The binder covers a largely helical face of a DUF4919 domain-containing protein from Bacteroidota, where nonpolar side chains lie among acidic ones, and reaches onto neighbouring strands and a loop.

Target sequence: MIILEDYPFSIEQVFFTAIAYKEMDELEKSLVFFNKYYMLIETILSSGDGLSPETAMVVLNTSDEYSVINAIGFQAEMQSLTRINGKNYDIIKLFENDYNIEELYFDIDLFFGKWK

Starting binder, a 94-residue miniprotein: KKKFTVEALIELINSILNIIDDFRQFVRNAFPDDDDDDVETITYDIKDSKEKTVKKIKDKIDDFFDKLDDEDKDEAKDQILPIFRIMLRMFGLN

Backbone model:
């Protein structure tokens, strides 16, 4: 048995746990994990709009960047690392989309240098 | 042989996510800051690692099926295939 407090789940683990419960018709448990997933996504989205380095979304790991991108309906094409004014950002280039957003900025200072 | 349960499915999913994390770590380490030898070699190494990652995922799923009771295999396949398709699309492995 995995103890969640000693081994915290990423947003993608929460998401696929919710899907697993749904596929196995455990709908109450599925809803609990979907609600947790949406709350985590909303927290990141509230940290910035990602349209500039100054309004970059703040994340704690690389997988959360992809979870946010997929949650808002985009598909990541390419990731690059950029340093601007001494701070590090991941820039995620997006495939063509209805909003004409070419890329999103993520502030990675909280985990840069200790990457996993 | 094992029974197909939601706990077994979650365990399989987490195993696959670990394989994907290893691939992401490889890609992140393959693009050094500013001292690239050969971009074409790095691009080929990433493509090769992507193909190997997909193979590892498929092998993990096959191993999971081999351990299941035979009467559970058809149901498990129906539940796992939609999840696997979502994973491939989400992680750019398709």
């Amino acid at each position: 048995m995995i103890i969640l407090e000693d081994y915290p789940f990423s947003i993608e683990q929460v998401f696929f746990t919710a899907i697993a419960y749904k596929e196995m018709d455990e709908l109450e448990k599925s809803l609990v994990f979907f609600n947790k997933y949406y709350m985590l996504i909303e927290t990141i989205l509230s940290s910035g709009d990602g349209l500039s380095p100054e309004t970059a979304m703040v994340v704690l790991n690389t997988s959360d960047e992809y979870s946010v991108i997929n949650a808002i309906g985009f598909q990541a094409e390419m990731q690059s690392l950029t340093r601007i004014n001494g701070k590090n950002y991941d820039i995620i280039k997006l495939f063509e989309n209805d909003y004409n957003i070419e890329e999103l900025y993520f502030d990675i200072d909280l985990f840069f240098g200790k990457w996993k | 042989k094992k029974k197909f349960t939601v706990e077994a499915l979650i365990e399989l999913i987490n195993s696959i996510l670990n394989i994907i994390d290893d691939f992401r770590q490889f890609v992140r380490n393959a693009f050094p800051d500013d001292d690239d030898d050969d971009v074409e070699t790095i691009t080929y190494d990433i493509k090769d690692s992507k193909e190997k990652t997909v193979k590892k995922i498929k092998d993990k799923i096959d191993d999971f099926f081999d351990k299941l009771d035979d009467e559970d295999k058809d149901e498990a396949k129906d539940q796992i295939l939609p999840i696997f398709r979502i994973m491939l699309r989400m992680f750019g492995l398709n």

Binder F4, in a loop, and V6, L9 and I10 of helix 1 cover the target's A20, Y21 and M24. Target F16 is surrounded by I13 and L17 of helix 1 and I83, I86, M87, M90 and F91 of helix 3. Binder R24 and R28 form salt bridges with target E12 and D90, respectively. All structures here are computed, so every effect on binding is a prediction rather than a measurement. Each step modifies the parent, the best design so far.

Step 1, E51K/E75R, comes out ahead in the prediction and becomes the parent. Position 51 in helix 2 makes no lasting contact before or after, while R75 in helix 3 newly grazes target M24. Replacing two acids with bases may suit this acidic target, but neither change is tested alone.

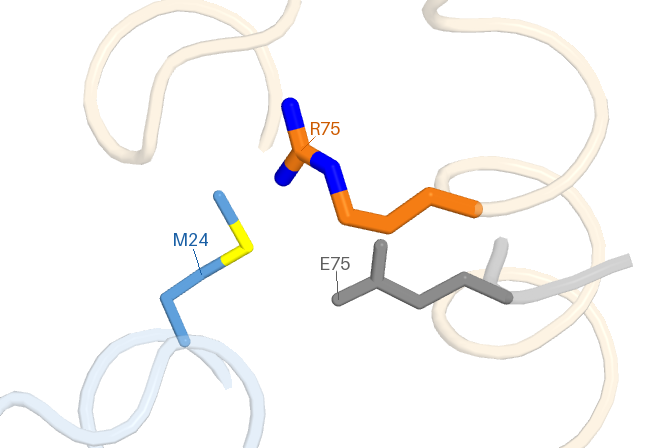
E75R beside target M24, with the old side chain gray, the new one orange and the target residue blue. Here and below, any dashes link polar atoms that lie close in one sampled model; the text goes by what most predictions agree on, which may be fewer bonds.

Step 2, L9Q/L17H, is a far poorer predicted binder and is dropped. In the parent, L9 rests on target A20 and M24, and L17 on target E12 and Q13. Making these helix 1 leucines polar probably spoils their packing, though the variant cannot be placed reliably on the target.

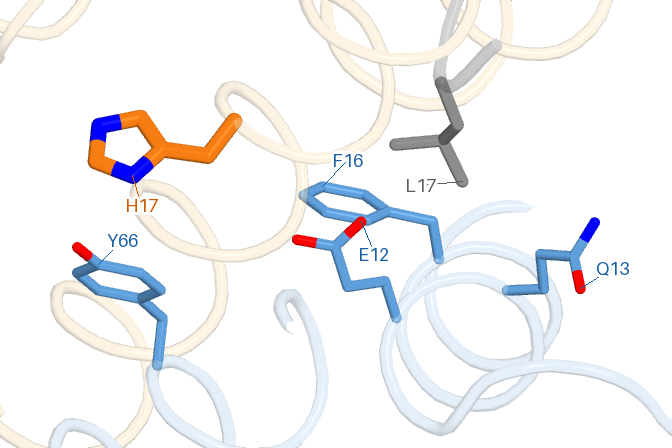
L17H overlaid on the parent's pose, with target E12, Q13, F16 and Y66.

In step 3, L9Y/L17F is predicted to diminish binding sharply, so both leucines stay. Again no trustworthy binding arrangement emerges. With polar and aromatic pairs both faring badly, one or both sites likely depend on leucine's size and shape as well as its hydrophobicity.

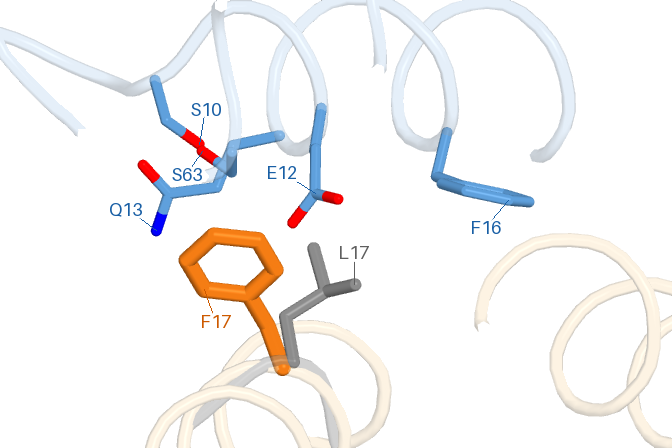
L17F overlaid on the parent's pose, with target S10, E12, Q13, F16 and S63.

With F31D/Q79I in step 4, the modelled interaction gets stronger, and both changes are kept. D31 in helix 1 brushes target S80, where F31 had no stable partner. In helix 3, I79 trades glutamine's hydrogen bond to the backbone of target E23 for packing against that residue, which binder I83 stops touching. The gain could reflect this new packing, removal of an unused aromatic group, or both.

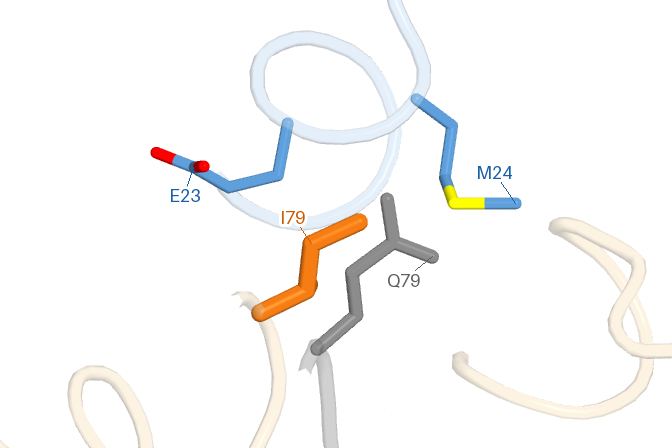
Binder Q79I beside target E23 and M24.

Step 5, V27K, is predicted to be harmless but no help, and is not kept. Neither side chain at this helix 1 position holds on to the target. The binder shifts, bringing its R24 against target T62 and its T43 against target M78, while its V6 leaves target A20.

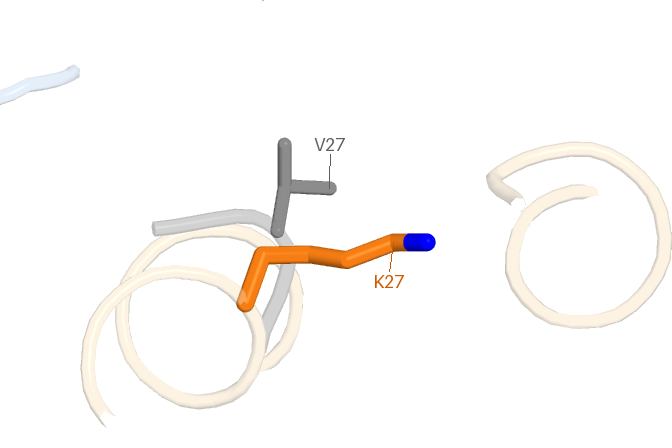
V27K with the parent overlaid on the new pose and no target residue close enough to draw.

Step 6, K47D/D48K, leaves predicted binding about level, and the parent stands. These helix 2 positions stay out of the interface, and the swap preserves net charge.

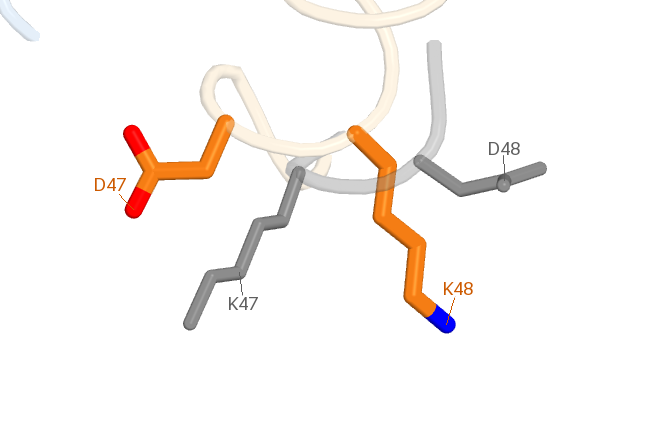
K47D/D48K, with no target residue near enough to show.

D31F/R75K, step 7, roughly ties with the parent in the prediction and is set aside. The restored F31 lies against target M78 in place of aspartate's light touch on target S80, while K75 gives up arginine's packing on target M24. The effects may cancel, or both may be small.

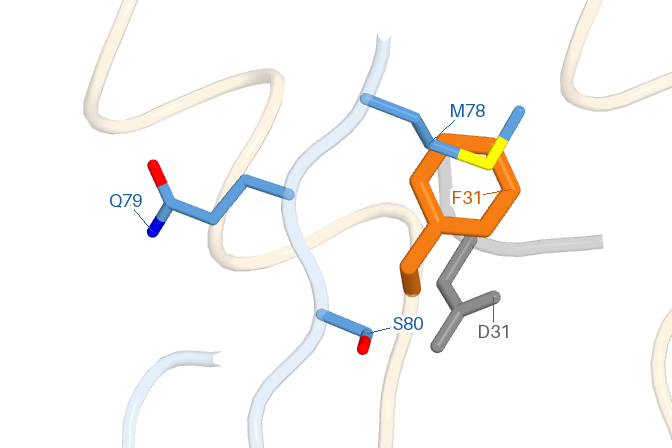
D31F with target M78, Q79 and S80.

Step 8, R28Q/I83A, comes out behind in the prediction and is discarded. R28 in helix 1 hydrogen-bonds to target T62, lies against target Q79 and pairs with target D90, whereas the shorter, neutral glutamine only skims T62. In helix 3, alanine reduces isoleucine's packing on target F16 and I19 to a faint touch on F16. Binder L17 also loses contact with F16, so several losses could contribute.

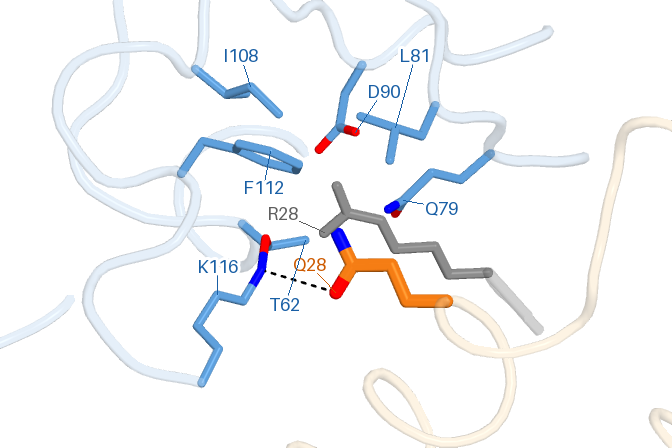
R28Q among target T62, Q79, L81, D90 and F112.

In step 9, F91N is predicted to boost binding and is carried forward. The helix 3 phenylalanine sits against target E12 and F16, while asparagine only just reaches target E12 and Y66. Reduced contact does not explain the gain, though a small polar group may be easier to accommodate beside the charged E12.

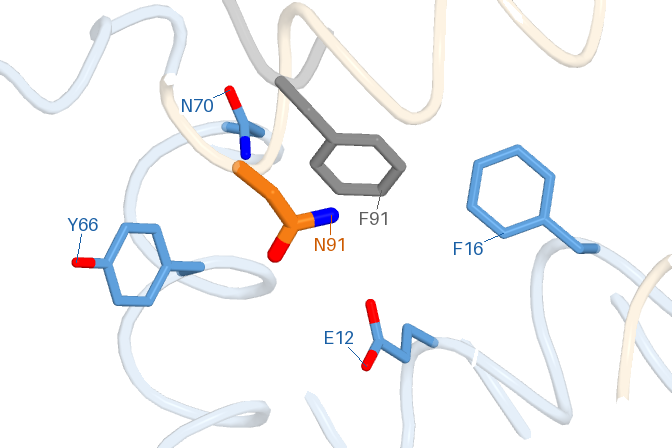
F91N with target E12, F16, Y66 and N70.

Step 10, D33Y, makes little difference to predicted binding, so D33 stays. Tyrosine extends from helix 1 to target L81 and F112, where aspartate has no regular contact. Added packing does not by itself ensure a better prediction.

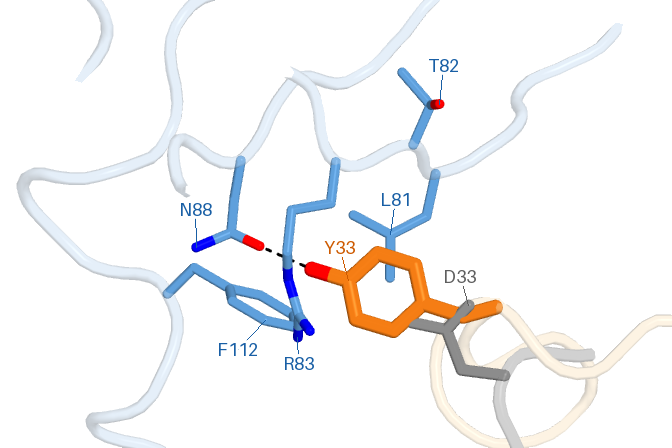
D33Y with target L81, T82, R83, N88 and F112.

Step 11, D31E/P32Q, gives a better predicted binder, which becomes the parent. The longer E31 retains aspartate's contact with target L81 and adds packing and a hydrogen bond to target Q79, despite lying near the like-charged target D90. Q32 meets target F112, which proline did not engage. Removing proline may also steady helix 1, but the two changes are not separated.

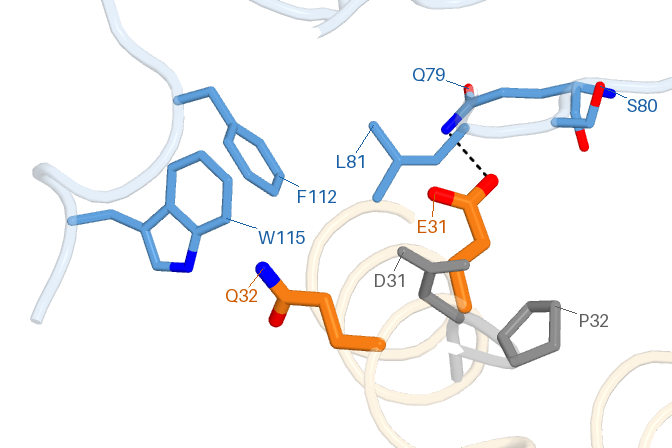
D31E/P32Q with target Q79, S80, L81, F112 and W115.

R28A/I42Y, step 12, is predicted to be harmful and is rejected. Alanine loses arginine's hydrogen bond to target T62, salt bridge to target D90 and packing on target F112. Binder E31 also loses its hydrogen bond to target Q79, which Y42 in helix 2 merely grazes.

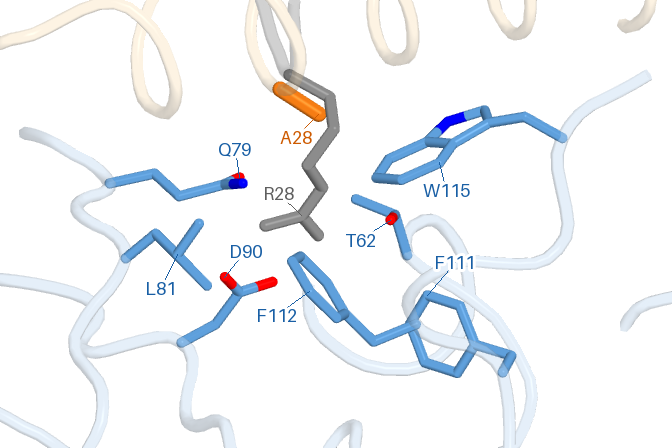
R28A, from R28A/I42Y, with target T62, Q79, D90, F111 and F112.

With R28A alone in step 13, the modelled interaction gets weaker, and the parent is retained. The same arginine contacts vanish, leaving a light touch on target Q79, and binder E31 loses its bond to that residue and its packing on target L81. This isolates the value of R28 and suggests it also helps position E31.

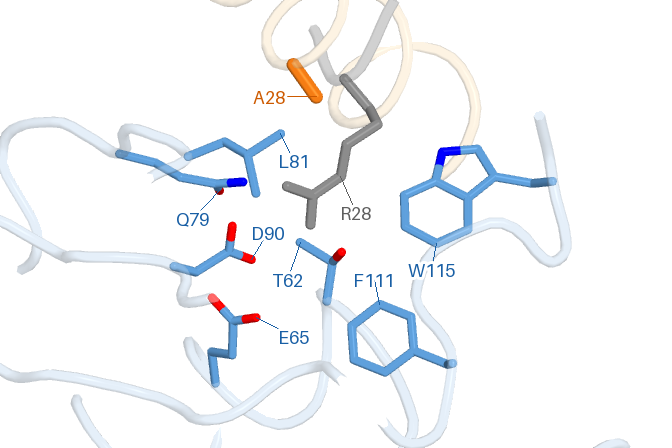
R28A alone, with target T62, E65, Q79, L81 and D90.

Step 14, V27E/R28S, is a poorer predicted binder and is not adopted. Serine replaces arginine's network with a slight touch on target Q79. E27, like valine, skims that residue, and also brushes target Y66. Binder R24 loses its salt bridge to target E12 and its contact with target S63, settling against Y66. The missing arginine is a likely cause, though E27 may contribute.

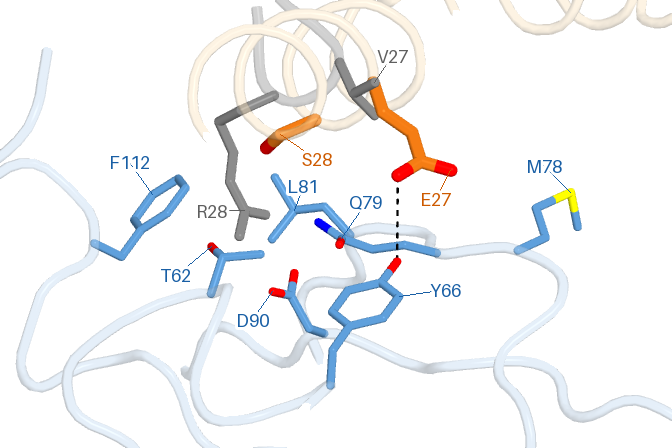
V27E/R28S with target T62, Y66, Q79 and D90.

In step 15, T5M/I79R falls far behind in the prediction and is dropped. M5 in the loop presses on target M24 more than threonine does, while binder F4 loses that contact. R79 keeps the packing on target E23, bonds to its backbone and pairs with target D25, but binder R24 and R28 lose packing on target T62 and F112, respectively. These mixed shifts do not readily explain so large a drop.

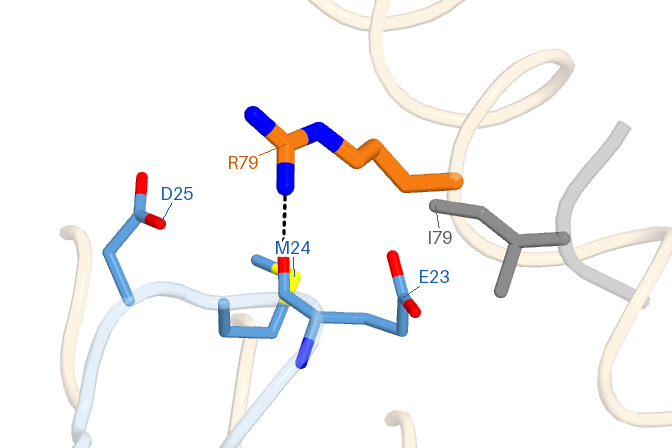
I79R with target E23, M24 and D25.

Step 16, I13N/D21L, is predicted to diminish binding, leaving the parent in place. In helix 1, N13 still lies on target F16 and adds a hydrogen bond to its backbone, while L21 removes a like-charge encounter with target E12 but finds no partner. Binder E31 loses its bond to target Q79 and its packing on target L81. Burying a polar amide against F16 may cost more than the new bond returns, though either change could be responsible.

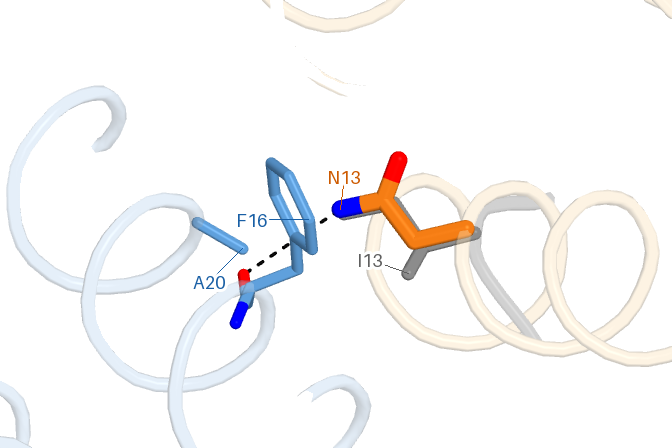
I13N with target F16 and A20.

The best design is that of step 11, a far better predicted binder than the start, with a confidently modelled interface. It carries F31E/P32Q/E51K/E75R/Q79I/F91N.

Final sequence: KKKFTVEALIELINSILNIIDDFRQFVRNAEQDDDDDDVETITYDIKDSKKKTVKKIKDKIDDFFDKLDDEDKDRAKDIILPIFRIMLRMNGLN

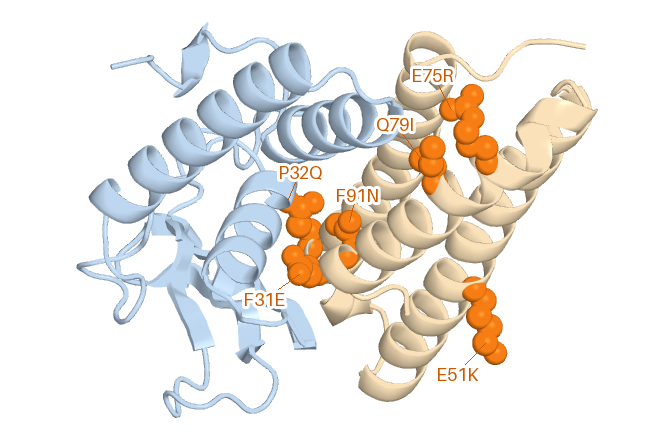
The final complex, with the target pale blue, the binder pale orange and side chains that differ from the start as orange spheres.

The predictions favor a mostly aliphatic surface against the target's helical face. Binder I13, I83, I86, M87 and M90 surround target F16, binder F4, V6, L9 and I10 cover target A20, Y21 and M24, and binder L17 and I79 meet target E12 and E23, respectively. Among polar residues, the best-supported preference is arginine at binder position 28, reaching target T62 and D90, while binder R24 pairs with target E12 but is never varied. Asparagine is favored over phenylalanine at binder position 91, and the binder pairs E31/Q32 and K51/R75 are each favored as a unit.

The predictions argue against shortening R28, against making L9 and L17 jointly polar or aromatic, and against T5M/I79R and I13N/D21L. They give no reason to trade established packing for an extra hydrogen bond or salt bridge.